Target, a transcriptional antiterminator from Pseudoalteromonas: MTKRISCDLHDYFEIVCMRQSNIRITIKDKITYQGKAVDLKTHRGVEWLEVQLTDGEIKRINIAEVITLSACDNNPASHNFDIKL

Starting binder, a 124-residue nanobody: QVQLVESGGSLVQPGGSLRLSCAASGRTLDYVVMGWFRQAPGKEREFVAAIRRLRGRTNYADSAKGRFTLSRDNTKNTVYLQMNSLKPDDTAVYYCAADSRPYLSEVEEDYDYWGQGTQVTVSS

Modelled complex:
Amino acid sequence: MTKRISCDLHDYFEIVCMRQSNIRITIKDKITYQGKAVDLKTHRGVEWLEVQLTDGEIKRINIAEVITLSACDNNPASHNFDIKL
Amino acid sequence: QVQLVESGGSLVQPGGSLRLSCAASGRTLDYVVMGWFRQAPGKEREFVAAIRRLRGRTNYADSAKGRFTLSRDNTKNTVYLQMNSLKPDDTAVYYCAADSRPYLSEVEEDYDYWGQGTQVTVSS
């Protein structure tokens, strides 16, 4: 039997920022944001994902409130995924 | 595409040390895990160690624990395998592997990118 280490779901936030991926995020009940992942910052123990929206505004999202994270329409296709948190 | 080039394989006496390197090039934003497998003559390729690019978390095979240390330098897209207290049983071709998914997998089929290998020989 081969051993597999479980994926750390937190890593996907860092991965999308590293790649500056086009993402779609759903937080609590139906609130959805779409844009480019820019950075992941910690302030007083809380991690904030910074997303540049299509109008250029930077939205800061508490990653603890994220229900779904999708990377979509990125090149190459291996950079795209859908995860439920 | 990610290209992987291993280096540092050599002949060494038992009890000696070697440091292997694996440098990634090409589309280097593709990989998020890099690791090492080895294959001794007549044996199947076996897992040695893997490290996540971003947080540096590691997974070591039992045969490597306590003797081998995997580290990374993300500014050079390079991982290093420091091998101490080498034994004849460590004689193998060592292969660098990488993948676009963050699993620290021990299964060689989970890795999309492979180097050509570097020979390590431990003999008296």

The site on the target combined helical residues (H10, D11, Y12, E14, I15, M18, R19, S78, H79), strand residues (R4, I5, S6, F81) and loop residues (K3, C7, D8, P76, N80). Numbering ran sequentially along each chain, with no antibody scheme. Nothing was tested at the bench: all structures and binding outcomes were computed. Each mutant was built on and compared with the baseline, the best design up to that point.

## Mutant 1: V32->T, R53->S, S105->T

Binder V32 (CDR1) rested on target I15, R53 (CDR2) lay against target M18, and S105 (CDR3) grazed target K3 and R4. With these replacements, the binder was predicted to bind worse. No reliable pose emerged. Poorer cover for hydrophobic I15 and M18 may have contributed, but the three effects could not be separated.

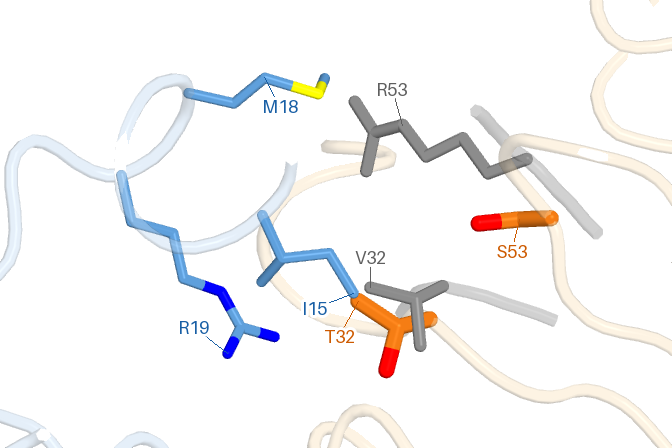
V32->T and R53->S near target I15, M18 and R19, with old side chains gray, new ones orange and target residues blue. Here and below, any dashes link polar atoms that lie close in one sampled model; the text counts only contacts that most of the models share.

## Mutant 2: V107->I

Binder V107, in CDR3, touched target T2. With V107->I, predicted binding weakened. The complex could not be modelled with confidence, leaving the cost of one extra methyl group unexplained.

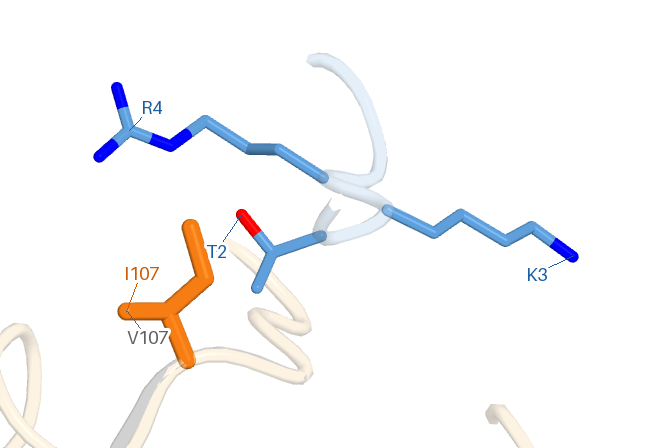
V107->I laid onto the earlier design's pose, near target T2, K3 and R4.

## Mutant 3: L29->Q, R52->H, N59->Y

Binder L29 (CDR1) leaned on target M18 and made a backbone hydrogen bond to target R19. In CDR2, R52 formed a salt bridge with target D11, and N59 brushed target I5. This form was expected to grip less tightly. Its placement was uncertain; polar glutamine may have suited M18 poorly, though no replacement was isolated.

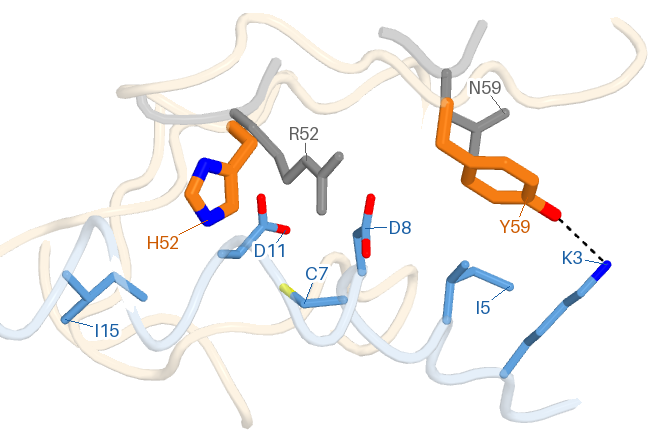
R52->H and N59->Y near target I5, C7, D8 and D11.

## Mutant 4: R53->E, S105->Y, E106->Q

Binder R53 contacted target M18, S105 skimmed target K3 and R4, and E106 (CDR3) formed a salt bridge with that K3. The trio was flagged for a possible loss of predicted affinity. No dependable pose was found to distinguish among a charge reversal, added bulk and a neutralized acid.

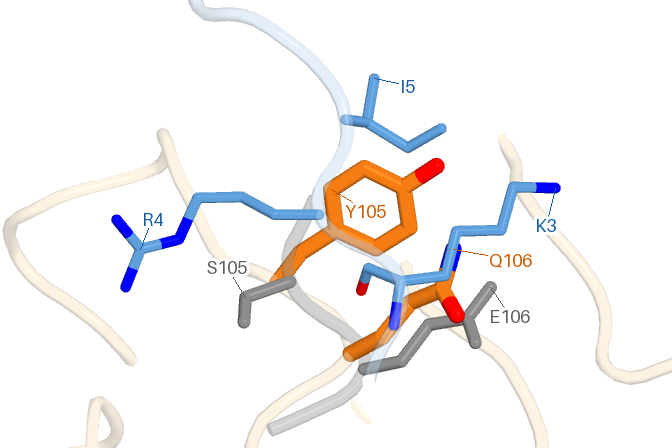
S105->Y and E106->Q laid onto the earlier design's pose, near target K3, R4 and I5.

## Mutant 5: E106->G

Here the binder's salt-bridge partner for target K3 was replaced alone. Against the target, the E106->G mutant was computed to perform worse than the baseline. It had no settled pose. Glycine cannot pair with a lysine's charge, which may have mattered in this background.

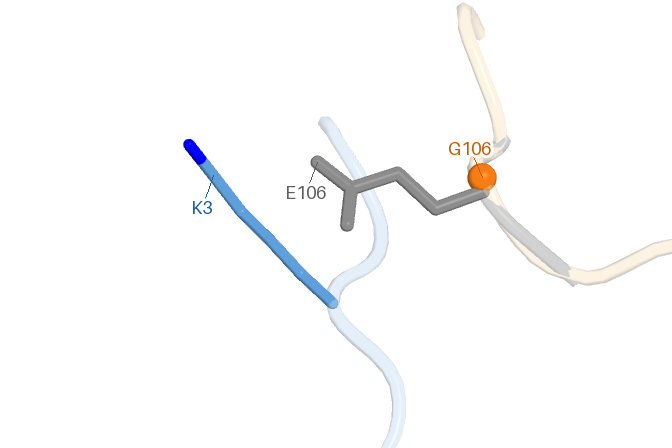
E106->G laid onto the earlier design's pose, near target K3.

## Mutant 6: L29->S

Binder L29 met target M18 with its side chain and target R19 with a backbone hydrogen bond. With L29->S in place, binding was predicted to be worse. The pose was unresolved, but small, polar serine probably could not supply leucine's hydrophobic contact.

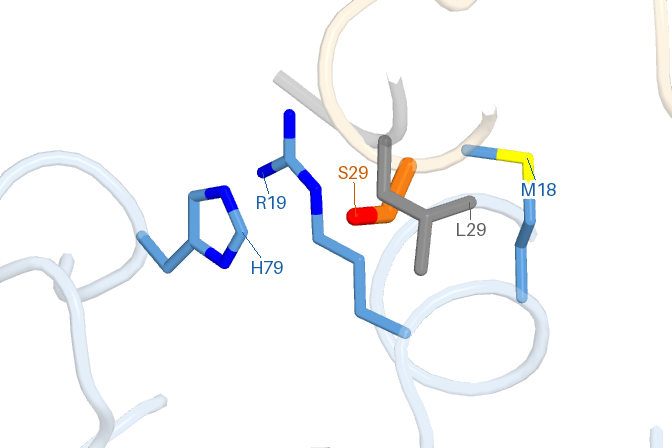
L29->S near target M18, R19 and H79.

## Mutant 7: R52->A

Binder R52 lay against target D11 and paired with its charge. With R52->A, predicted binding improved, and this became the baseline.

A52 sat against target C7. Binder L54 gained contact with target D11, while binder R55 gained a backbone hydrogen bond to D11 and exchanged its salt bridge with target D8 for packing. Binder R53 and L54 both left target M18. Removing the long arginine probably let CDR2 settle differently, which outweighed the lost salt bridges.

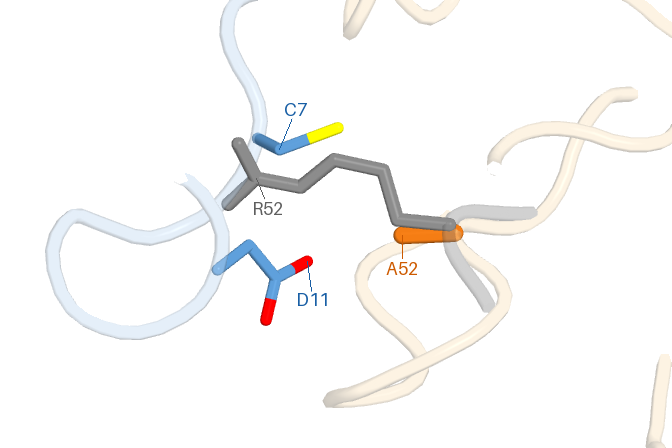
R52->A near target C7 and D11, with the old binder laid onto the new pose.

## Mutant 8: V107->I

In the A52 background, binder V107 only grazed target K3. The V107->I form was predicted to grip more tightly and was carried forward.

I107 packed against target R4, and binder L54 regained target M18. Binder R55 lost its backbone bond to target D11, and binder R57 lost contact with target D8. Isoleucine plausibly reached the aliphatic stem of R4. The same replacement had scored worse in mutant 2, so its value apparently depended on the arrangement that followed R52->A.

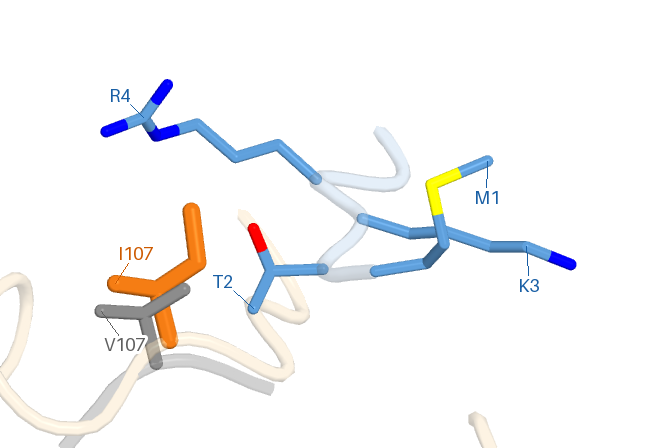
V107->I near target M1, T2, K3 and R4.

## Mutant 9: D99->N

Binder D99, in CDR3, had no steady contact with the target. D99->N registered as probably neutral for predicted affinity and was not kept. N99 also stayed clear, although binder R55 gained a salt bridge with target D11 and binder Y103 met target R4. The charge at 99 seemed to matter little.

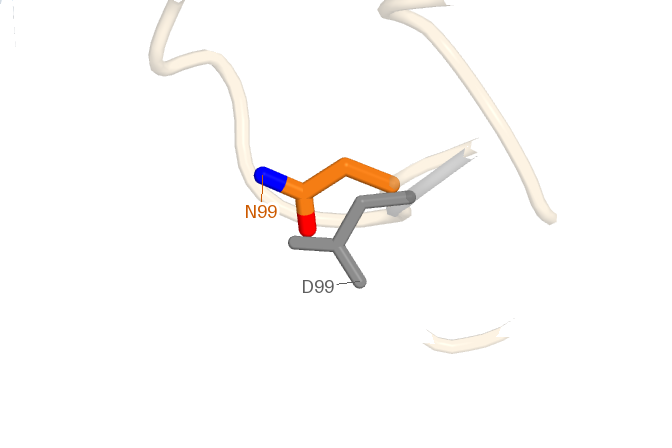
D99->N, with no target residue close enough to be drawn.

## Mutant 10: D110->F

Binder D110, in CDR3, formed a salt bridge with target R4. The D110->F mutant performed far worse than the baseline in the prediction.

F110 lay against R4, but binder I107 lost its contact there. Binder E106 traded its backbone hydrogen bond with target K3 for a salt bridge, and binder Y103 gained target R4 and F81. These additions apparently could not replace an acid facing the arginine.

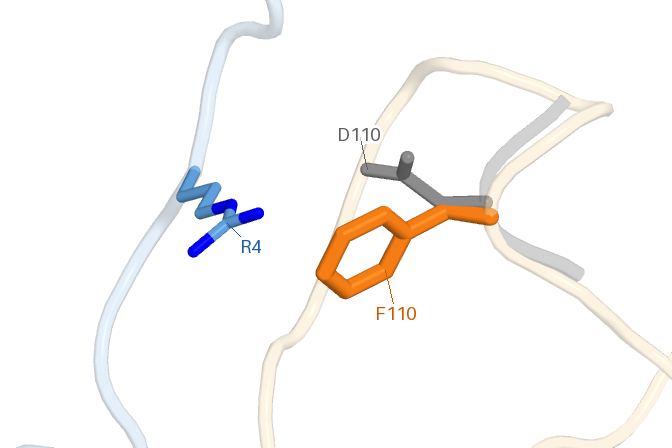
D110->F beside target R4.

## Mutant 11: P102->S, L104->F, D110->Q

In CDR3, binder P102 nestled against target Y12, I15 and F81, with backbone hydrogen bonds to target C7 and Y12. Binder L104 touched target I5 and bonded to it backbone to backbone, while D110 paired with target R4. With all three replaced, the binder was expected to bind far worse. No credible pose remained. Hydrophobic fit, backbone pairing and charge pairing could each have suffered.

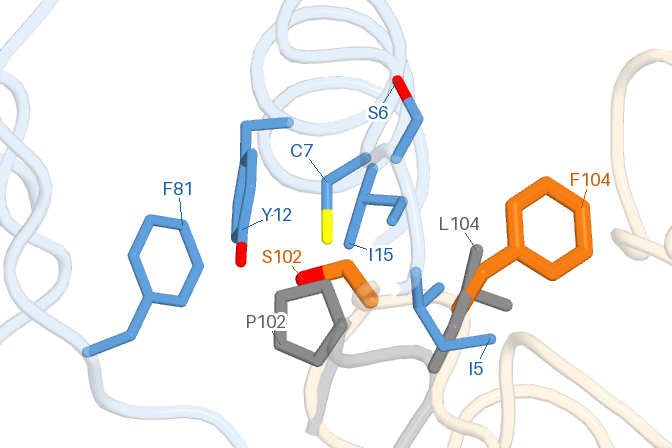
P102->S and L104->F near target I5, C7, Y12, I15 and F81.

## Mutant 12: D99->N, Y103->I, E106->G

Binder D99 made no lasting target contact, and Y103 (CDR3) only brushed target I5, S6, C7, Y12, F81 and D82. Binder E106 touched target K3 and shared a backbone hydrogen bond with it. With these replacements, modelled binding improved, and all three entered the baseline.

N99 stayed clear of the target, I103 packed against target R4, and G106 kept the backbone bond. Binder R55 gained a salt bridge with target D11, and P102 gained packing with target C7. Unlike in mutant 5, E106 had no salt bridge to lose, which may explain why glycine was tolerated. Isoleucine may have fitted better than tyrosine, but the gain could be credited only to the group.

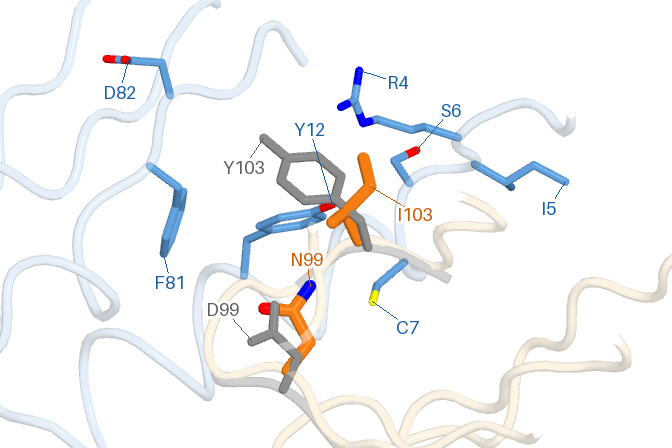
Y103->I and D99->N, shown with target R4, I5, C7, Y12 and F81.

## Mutant 13: D112->N

Binder D112, in CDR3, made only glancing contact with target S78. The D112->N form was predicted to grip far less tightly. It could not be placed reliably, and so light a contact did not explain so large a loss.

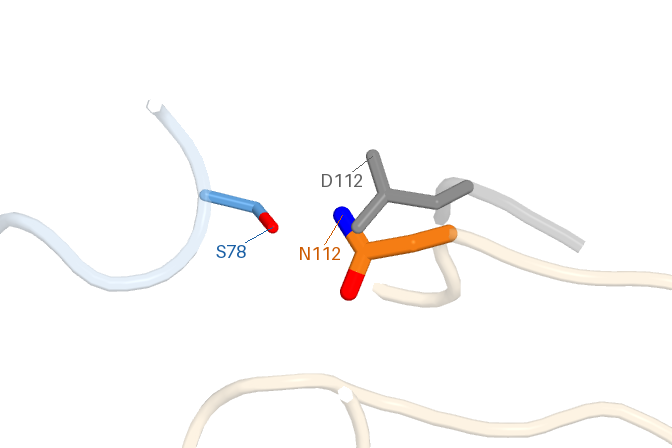
D112->N near target S78.

## Mutant 14: A52->K, L54->V, D110->Q

Binder A52 touched target C7, L54 (CDR2) covered target D11, I15 and M18, and D110 paired with target R4. The combination was flagged for a large drop in predicted affinity.

The pose shifted. K52 formed salt bridges with target D8 and D11, while binder R55 lost its packing against both. V54 reached only target E14, and Q110 had no steady partner. The new charge pairs apparently failed to offset the lost hydrophobic cover and R4 bridge, though no single replacement could be blamed.

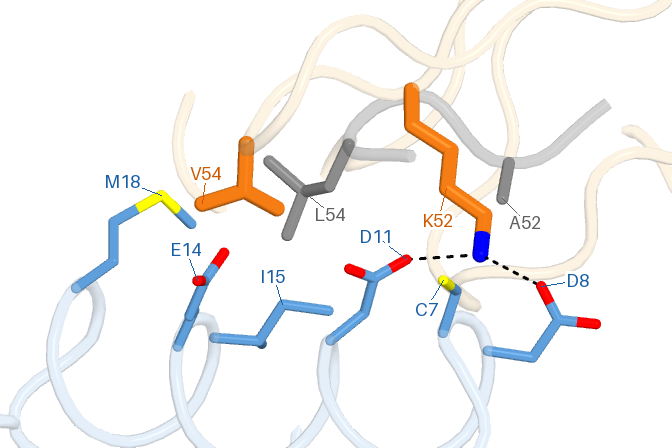
L54->V and A52->K near target C7, D8, D11, E14, I15 and M18.

## Mutant 15: L29->I

Binder L29 lay against target M18 and R19, with a backbone hydrogen bond to the latter. The L29->I mutant was computed to perform far worse than the baseline. No trustworthy pose emerged. Isoleucine is similarly hydrophobic but branches nearer the backbone, so leucine's shape probably mattered too.

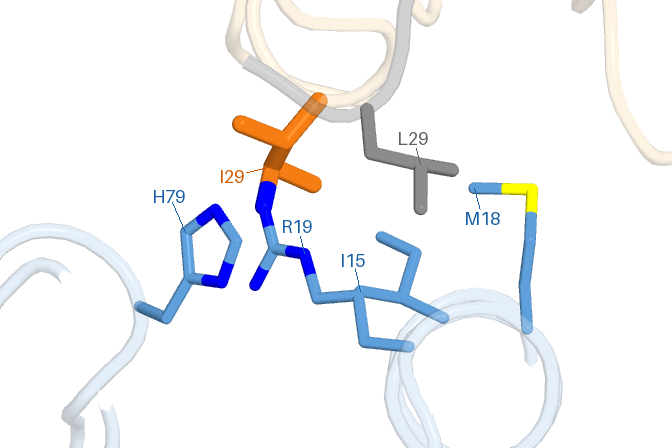
L29->I near target I15, M18, R19 and H79.

## Mutant 16: S105->T

Binder S105 lightly touched target K3 and R4. With S105->T in place, the binder was predicted to bind worse. T105 made the same faint contacts, while binder L29 lost its packing against target R19. The local contacts offered no clear reason.

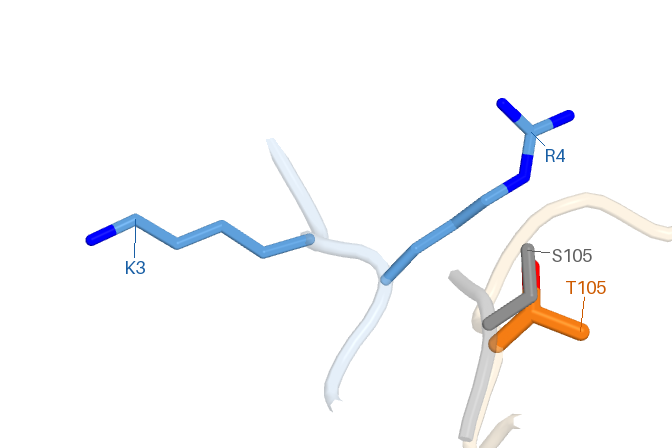
S105->T near target K3 and R4.

## Mutant 17: A52->L, I103->L, S105->G

Binder A52 rested on target C7, I103 on target R4, and S105 skimmed target K3 and R4. With these replacements, predicted binding weakened sharply. The pose was undetermined. Crowding at 52 would fit the earlier preference for alanine, but either CDR3 replacement could have contributed.

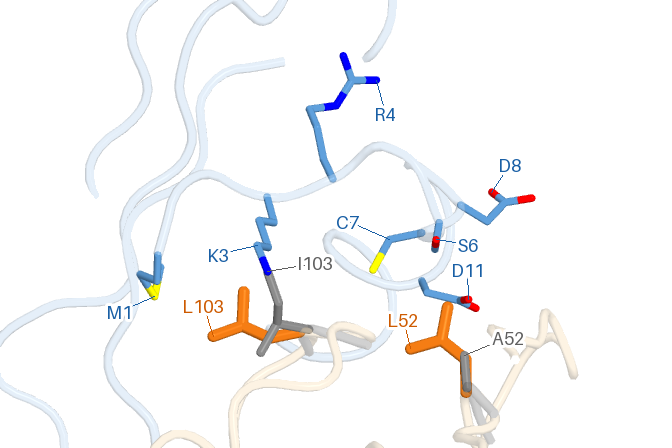
I103->L and A52->L near target K3, R4, C7, D8 and D11.

## Mutant 18: S100->T

Binder S100, in CDR3, touched target S78 and made a backbone hydrogen bond to target R19. The S100->T form was expected to grip about as tightly, and the baseline stayed unchanged.

T100 kept the R19 bond and hydrogen-bonded to S78. Binder L29 lost its contacts with R19, while binder D30 gained a backbone bond to R19 and lost its bond to target H79. The gains and losses appeared to cancel.

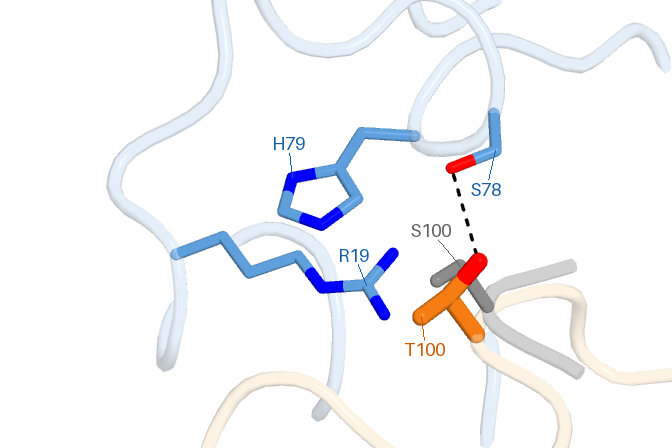
S100->T near target R19, S78 and H79.

## The best design and what the target favored

Mutant 12 was the best overall, carrying R52->A, D99->N, Y103->I, E106->G and V107->I. It was predicted to bind far better than the start, with moderate confidence in the modelled interface.

Final sequence: QVQLVESGGSLVQPGGSLRLSCAASGRTLDYVVMGWFRQAPGKEREFVAAIARLRGRTNYADSAKGRFTLSRDNTKNTVYLQMNSLKPDDTAVYYCAANSRPILSGIEEDYDYWGQGTQVTVSS

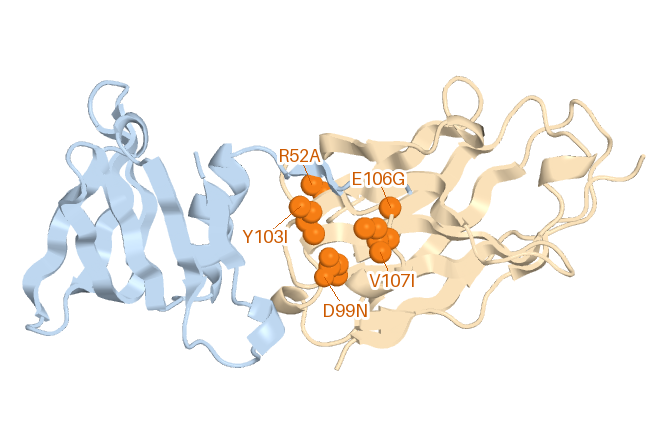
The final complex, with the target pale blue, the binder pale orange and side chains that differ from the start as orange spheres.

Along the target's helical face, the predictions favored hydrophobic cover for I15 and M18 from binder L29, V32, L54 and P102, the last also meeting target Y12 and F81. Leucine was preferred at 29, even over isoleucine; the other three were changed only in combinations. Near target C7, small alanine was favored at binder 52, with binder R55 supplying the positive charge for target D11. Binder S100, where threonine was also tolerated, bonded through its backbone to target R19.

Along the target's strand, binder L104 and G106 made backbone hydrogen bonds with I5 and K3. At target R4, the predictions favored an acid at binder 110, accompanied by isoleucines at 103 and 107. The preference for I107 and tolerance of G106 appeared only in backgrounds containing A52.

The predictions argued against bulk at binder 52, replacing L29, and removing the charge at 110. They also favored keeping binder S105 and D112, although their faint contacts did not show why.